# Mutating a minibinder against an SRPBCC domain-containing protein

A phenylalanine projected from a helix of the target, an SRPBCC domain-containing protein, into the hydrophobic face of a 72-residue helical minibinder. Every structure and outcome described here came from computational prediction, and no binding was measured.

Target sequence: MSSLHFSITIHAPKARVHQLMLAEQTYREWTSAFAEGSSYQGSWDKGAKILFGDGQGSGMSARIAEHRPAEFVSIEMLSEVKNGVPEKEPQWHDVFENYTFTETKGVTTLQVDITDIPDEYADFMTDSWHKALDMLKAICERT

Starting binder: MTKEEEYEFVYELTVILLKALRENKGLNISDEEIEKLARMWGKKAEKEGAEEAVYRLFRFVDFLLTYVIPFR

Structure prediction before any mutation:
């Protein structure tokens, strides 16, 4: 088991990076680096439940553990949902995706921290996250 | 099975499974990335045996189906 850590420099203010990371259209754009047709339903407010998936009632149920706008977002992965039904015994205990935004002179450092994944998944996850973060950077740096 | 046969079996199984995820679930993965992963899982089969490698490979596929694909 390992935690994964990614960092990327984005030449845009942190408020813009945060907005474009979470907005529905741009969210789908940068997350397509993982899979086609990615989406979410729900709220990013602290304590809210959110469903990441295909919009057909299947996906990953999560909870927004923390949300400090343009500073910190923490997402706790809860369980797989199939045909609108949560799995009774969730596979993913204490799996968090944490996003930390810091800014110096209009340039954002975005750090992504993912807890406790199997070591043999690291190469795939690293490659996929690099592609995804490069896409988010490109979206944020558009004029 | 020889170590070479265990490698090849798990290598080919990995290719089949990842291509199926790309085709049927929209996983964004290139042929080059599939080959890289297939070599890793094939090497795991040489080191740990095909039975253990297949077990862990199916755990990885389940991870892709539950975390990666729906996450996005």
């Amino acid at each position: 088991m390992s935690s994964l850590h990614f960092s990327i420099t984005i030449h845009a203010p942190k408020a813009r990076v945060h907005q474009l990371m979470l907005a529905e259209q741009t969210y789908r754009e940068w997350t397509s680096a993982f899979a086609e047709g990615s989406s979410y339903q729900g709220s990013w407010d602290k304590g809210a439940k959110i469903l990441f998936g295909d919009g057909q009632g299947s996906g990953m149920s999560a909870r927004i553990a923390e949300h400090r706008p343009a500073e910190f977002v923490s997402i706790e992965m809860l369980s797989e949902v199939k045909n609108g039904v949560p799995e009774k015994e969730p596979q993913w205990h204490d799996v968090f995706e944490n996003y930390t935004f810091t800014e110096t002179k209009g340039v954002t450092t975005l750090q992504v921290d993912i807890t406790d994944i199997p070591d043999e998944y690291a190469d795939f996850m690293t490659d996929s996250w690099h592609k995804a973060l490069d896409m988010l950077k490109a979206i944020c740096e558009r004029t | 099975m020889t170590k070479e046969e265990e490698y090849e079996f798990v290598y080919e199984l990995t290719v089949i499974l990842l291509k199926a995820l790309r085709e049927n679930k929209g996983l964004n993965i290139s042929d080059e990335e599939i080959e890289k992963l297939a070599r890793m899982w094939g090497k795991k089969a040489e080191k740990e045996g095909a039975e253990e490698a297949v077990y862990r490979l199916f755990r990885f596929v389940d991870f892709l189906l539950t975390y990666v694909i729906p996450f996005r």

That phenylalanine, F124, lay against binder I29, L37, F60, L64 and V68. Nearby, binder E33, K36 and R56 formed salt bridges with target K131, D127 and E120, respectively. The loop before the binder's second helix hydrogen-bonded to the target backbone around F34, while the end of its third helix reached the strands carrying target F52, M77 and E97. Each design was made from the running best, initially this starting binder, and all mutations refer to binder residues.

## R72H

The C-terminal mutation R72H ranked better and was carried forward. The arginine had rested against target F34 and W129 and formed a salt bridge with E97. Histidine kept both aromatic neighbours, exchanged the salt bridge for a hydrogen bond, and bonded through its backbone to target S38. Elsewhere, binder F63 gained contact with target I117, and binder F71 with target I75. A compact polar ring may have let this end of the binder settle more closely.

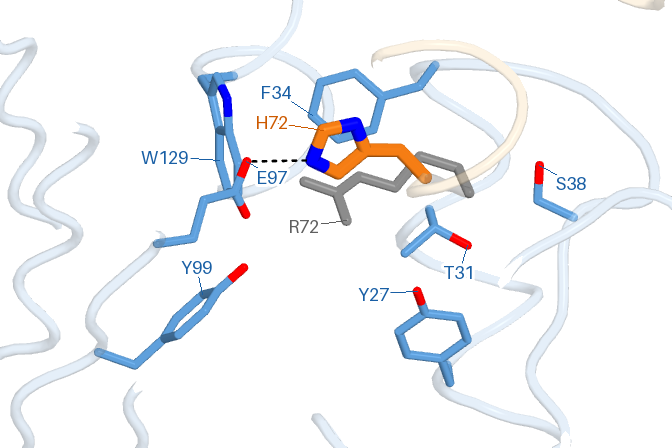
R72H, with the old side chain in gray, the new one in orange, and target residues including F34, S38, E97 and W129 in blue. Only one of the repeated predictions is pictured each time, with dashes for its possible hydrogen bonds; some don't hold up in repeat predictions, and the text doesn't count them.

## L64W

With L64W in the third helix, the design ranked far worse. The leucine had leaned on target F124, whereas the tryptophan variant could not be placed reliably on the target. The likely explanation was that an indole needed more room than this crowded spot offered.

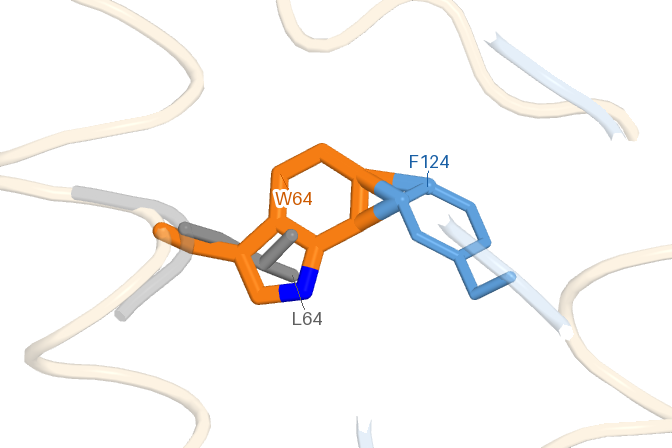
L64W beside target F124.

## N28Y+D62P+F71A

The calculation strongly disfavored N28Y+D62P+F71A. Binder N28 had tied the loop to the backbone of target S32 and F34, and binder F71 had filled a largely hydrophobic patch including target F52, M60, I75 and M77. Binder D62 had only grazed target Q91, but proline there could have distorted the third helix. No trustworthy complex emerged, and any of the mutations might have been responsible.

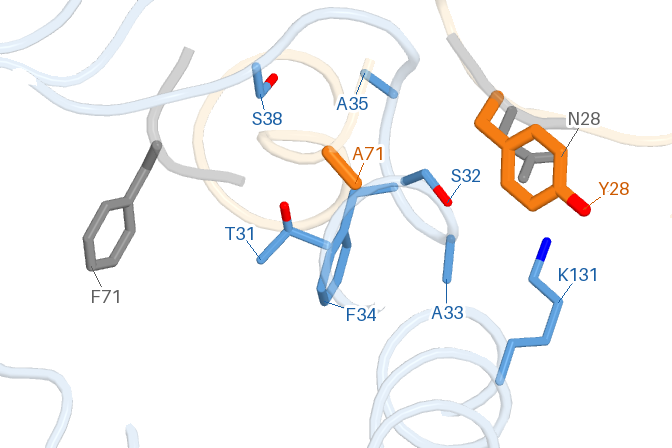
F71A and N28Y, with the variant laid onto the earlier design's pose, near target S32, F34, S38 and K131.

## V68L

V68L left the ranking essentially unchanged and was not kept. Like valine, leucine touched target F34 and F124, and it also reached M125. The position apparently had room for another carbon, but the added contact brought no clear advantage.

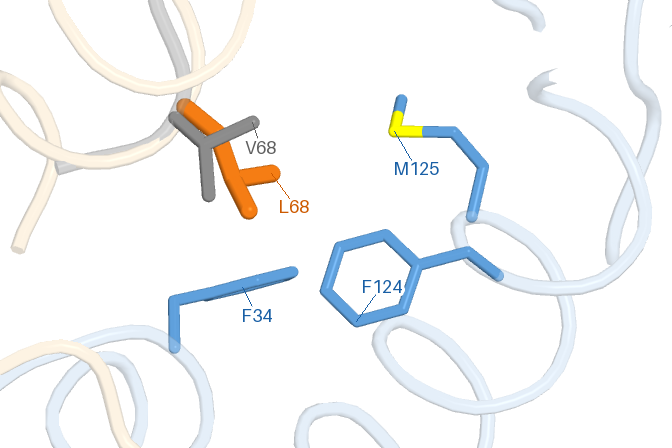
V68L among target F34, F124 and M125.

## T66S

The calculation was likewise indifferent to T66S, so threonine stayed. Serine preserved the contact with target E80 and lost the one with W92, suggesting that threonine's methyl group contributed little in this background.

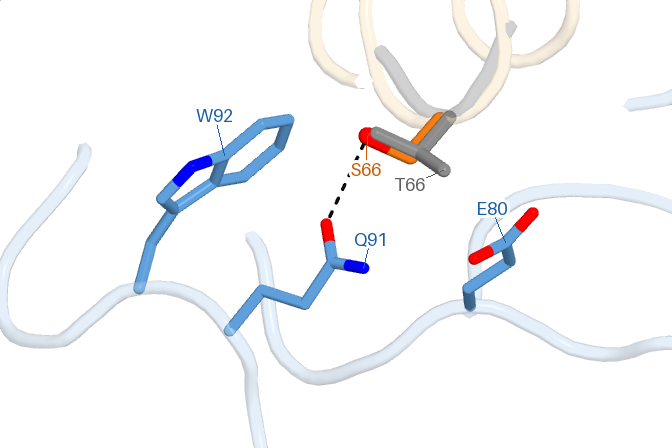
T66S near target E80, Q91 and W92.

## R56Y+Y67K+F71L

R56Y+Y67K+F71L was inferior to the running best by the score. Tyrosine at binder position 56 gave up the salt bridge to target E120 and only brushed the surface. Lysine at 67 lost the hydrogen bond to target E97 but paired with D116, and leucine at 71 kept most of the phenylalanine's neighbours except target I75. Binder K44 also lost its salt bridge to target E120. The new charge pair seemingly did not cover these losses, although no mutation could be singled out.

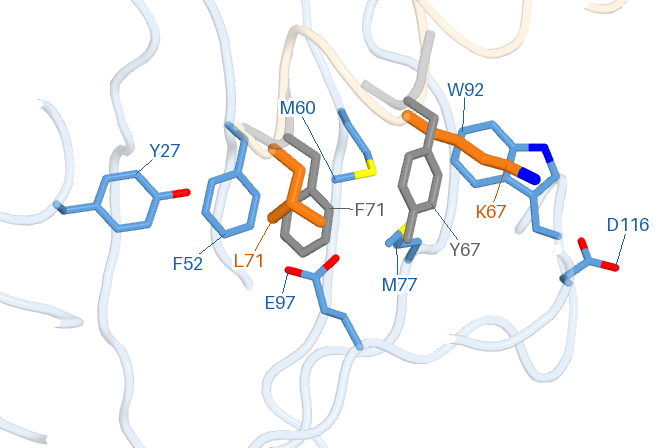
F71L and Y67K with target F52, M77, W92, E97 and D116.

## F60E

The modelled interface deteriorated sharply with F60E. The binder's ring had lain against target Y121 and F124, with its backbone hydrogen-bonded to Y121. Glutamate lost that bond and the F124 contact, and put a negative charge beside target E120. Lost aromatic packing and charge repulsion probably both contributed.

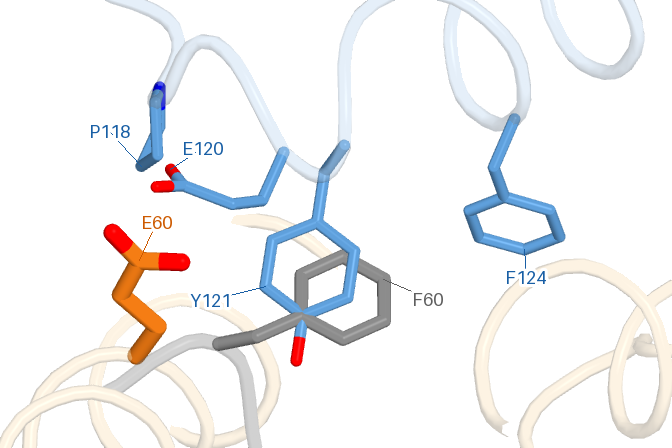
F60E near target E120, Y121 and F124.

## L64I

L64I was favored by the calculation and joined R72H in the running best. Isoleucine contacted target F124 just as leucine had, so the contacts did not explain the gain. Taken with L64W, the result suggested a site suited to a medium-sized aliphatic side chain and sensitive to its shape.

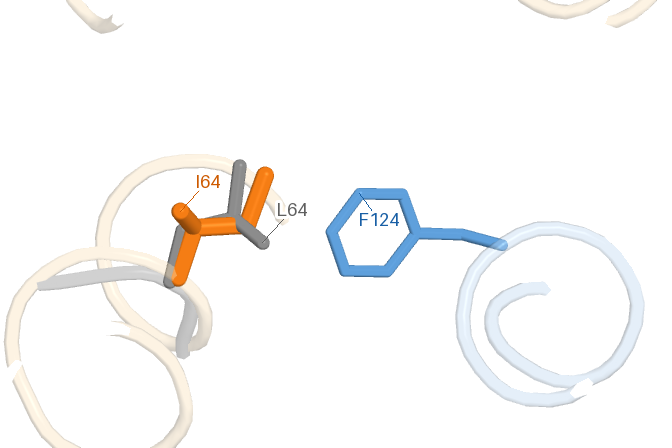
L64I beside target F124.

## K36M+L37R+F60I

The design carrying K36M+L37R+F60I ranked far worse. Methionine could not maintain binder K36's salt bridge to target D127, although the new arginine at 37 took over that pairing while still touching target F124. Isoleucine at 60 lost target F124 and the backbone hydrogen bond to Y121, and binder K44 and R56 both lost their salt bridges to target E120. Removing the ring at 60 was a plausible cause, but its effect was not isolated.

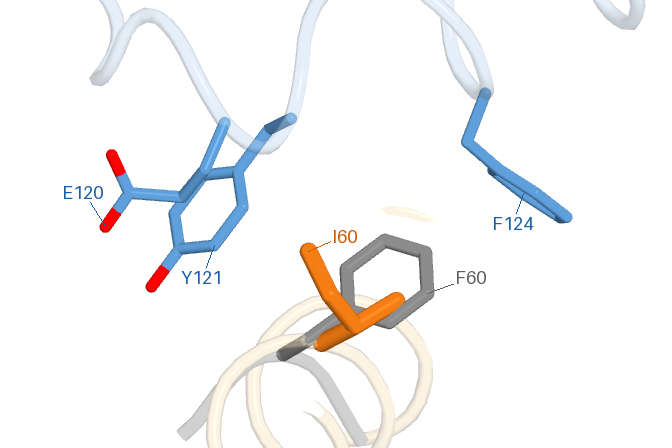
F60I with target E120, Y121 and F124.

## L37K+T66E+H72N

By the score, L37K+T66E+H72N was greatly inferior. The binder's placement became uncertain, leaving only the earlier contacts to reason from. Lysine replaced a leucine that had touched target F124, glutamate arrived at a position facing the acidic target E80, and asparagine removed the ring that had rested on target F34 and W129. Each was a possible liability.

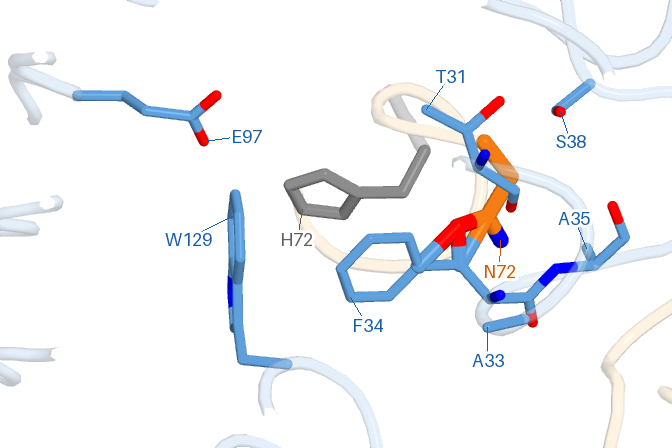
H72N with target F34, S38, E97 and W129.

## F60L

F60L, made alone, was heavily disfavored. Leucine still touched target Y121 and F124, but the backbone hydrogen bond to Y121 disappeared, as did the salt bridge from binder K44 to target E120. Every replacement tried at position 60 had lost that hydrogen bond. Hydrophobicity alone therefore seemed insufficient, and the flat ring may have set the position of the helix against the target's aromatic pair.

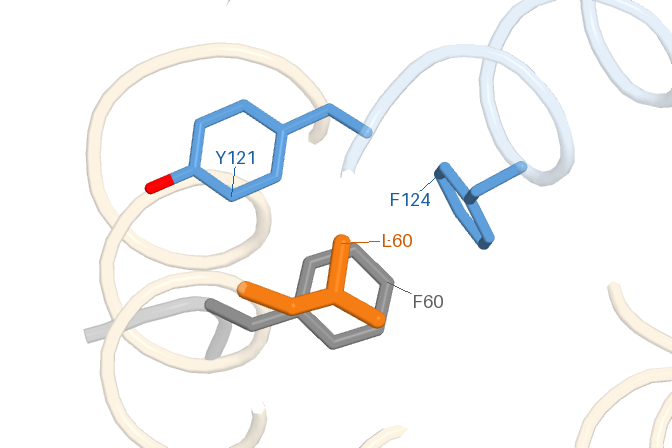
F60L against target Y121 and F124.

## Y11K+K44I+F71K

With Y11K+K44I+F71K the modelled interface improved, and all three mutations entered the running best. Binder position 11 had no consistent target contact before or after, and isoleucine at 44 gave up the salt bridge to target E120. Lysine at 71 lost target M60 but still lay along F52, I75 and M77, kept the backbone hydrogen bond to Y27, and added a salt bridge to E97.

Lysine's methylene groups can cover a hydrophobic patch while its amine reaches an acid, which offered an attractive explanation. However, binder L27 and M40 also gained contacts with target F124 and E120, respectively, and the credit belonged to the combination.

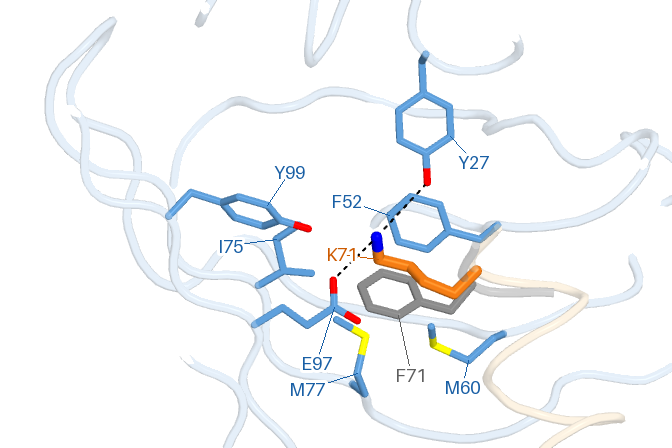
F71K among target Y27, F52, I75, M77 and E97.

## N28Q+E33D+K36I

N28Q+E33D+K36I ranked far worse than the new running best, and the prediction gave no dependable binding geometry. Glutamine lengthened the binder side chain that had bonded to the backbone of target S32, aspartate shortened the one paired with target K131, and isoleucine removed the charge facing target D127. Polar contacts depend on reach, so even the conservative changes could have mattered. Both designs that altered binder N28 lost their defined placement, but neither tested it alone.

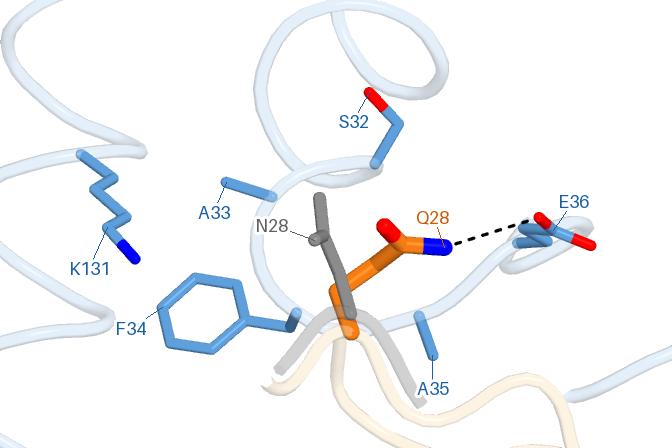
N28Q near target S32, A33, F34 and K131.

## E33Q+M40H+T66Y

The calculation disfavored E33Q+M40H+T66Y by a wide margin. Glutamine at 33 removed a like charge near target D127 but reduced the salt bridge with K131 to a hydrogen bond. Histidine at 40 scarcely reached target E120, and tyrosine at 66 extended to target K82 while losing the hydrogen bond to W92. Backbone hydrogen bonds from binder R59 to target Y121 and from binder P70 to target S38 also vanished, hinting that the mutations together had shifted the third helix.

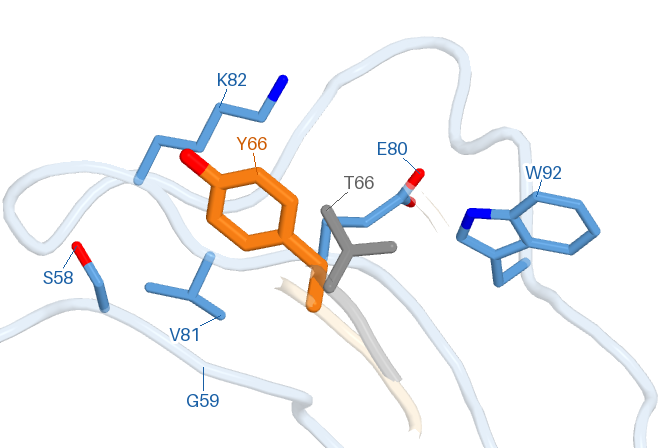
T66Y with target E80, K82 and W92.

## P70E

P70E proved inferior by the score. Glutamate retained proline's backbone bond to target G53 and its contact with G59, but lost the backbone bond to S38 and approached the negative charge of target E80. Repulsion may have added to the cost of losing proline's constrained geometry.

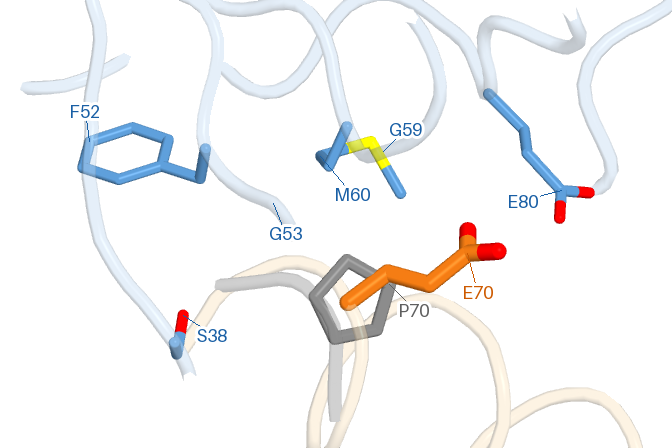
P70E near target S38, G53, G59 and E80.

## R56V+R59P+P70R

R56V+R59P+P70R caused a large deterioration in the modelled interface. Arginine at 70 formed a salt bridge with target E80 but, like glutamate, lost the backbone bond to S38. Valine at 56 abandoned target E120, and proline at 59 kept its backbone bond to target Y121 while possibly straining the helix. These accompanying changes left it unclear whether a positive charge at 70 was useful in itself.

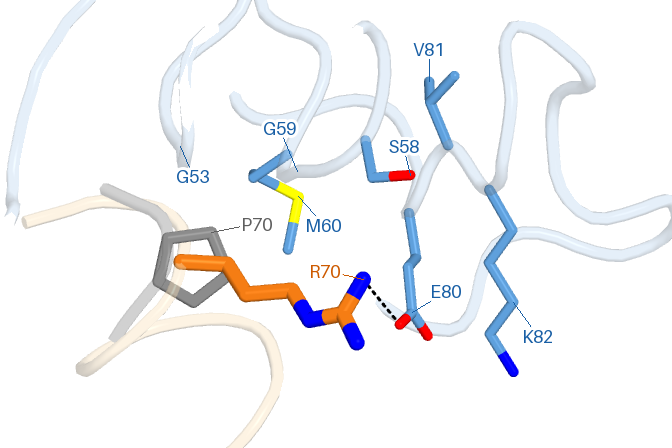
P70R near target G53, G59 and E80.

## The resulting binder and what the predictions favored

The best design overall carried Y11K+K44I+L64I+F71K+R72H. It ranked far better than the starting binder, and its interface was predicted with confidence.

Final binder: MTKEEEYEFVKELTVILLKALRENKGLNISDEEIEKLARMWGKIAEKEGAEEAVYRLFRFVDFILTYVIPKH

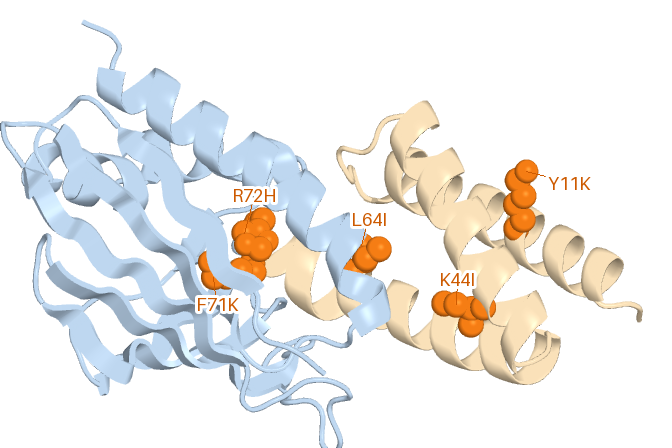
The whole final complex, with the target in pale blue, the binder in pale orange, and side chains that differ from the start as orange spheres.

The predictions favored a closely fitted hydrophobic face over target Y121 and F124. The clearest preferences were phenylalanine at binder position 60 and isoleucine at 64, while 68 accepted valine or leucine. Binder L27, I29, L37 and F63 completed that face, although none was tested alone. Around target E97, the favored side chains combined packing with a polar group: histidine at 72 and, on evidence from combined mutations, tyrosine at 67 and lysine at 71. Proline was preferred at 70, and a small hydroxyl side chain sufficed at 66.

At the periphery, the best models retained the hydrogen bonds of binder N28 and the salt bridges from binder E33, K36 and R56 to target K131, D127 and E120, though their individual worth remained unresolved. The calculations argued against losing the ring at 60, adding a bulky aromatic at 64, or introducing acids beside target E120 or E80. More tentatively, they also disfavored new prolines in the middle of the third helix and charged residues at binder position 37.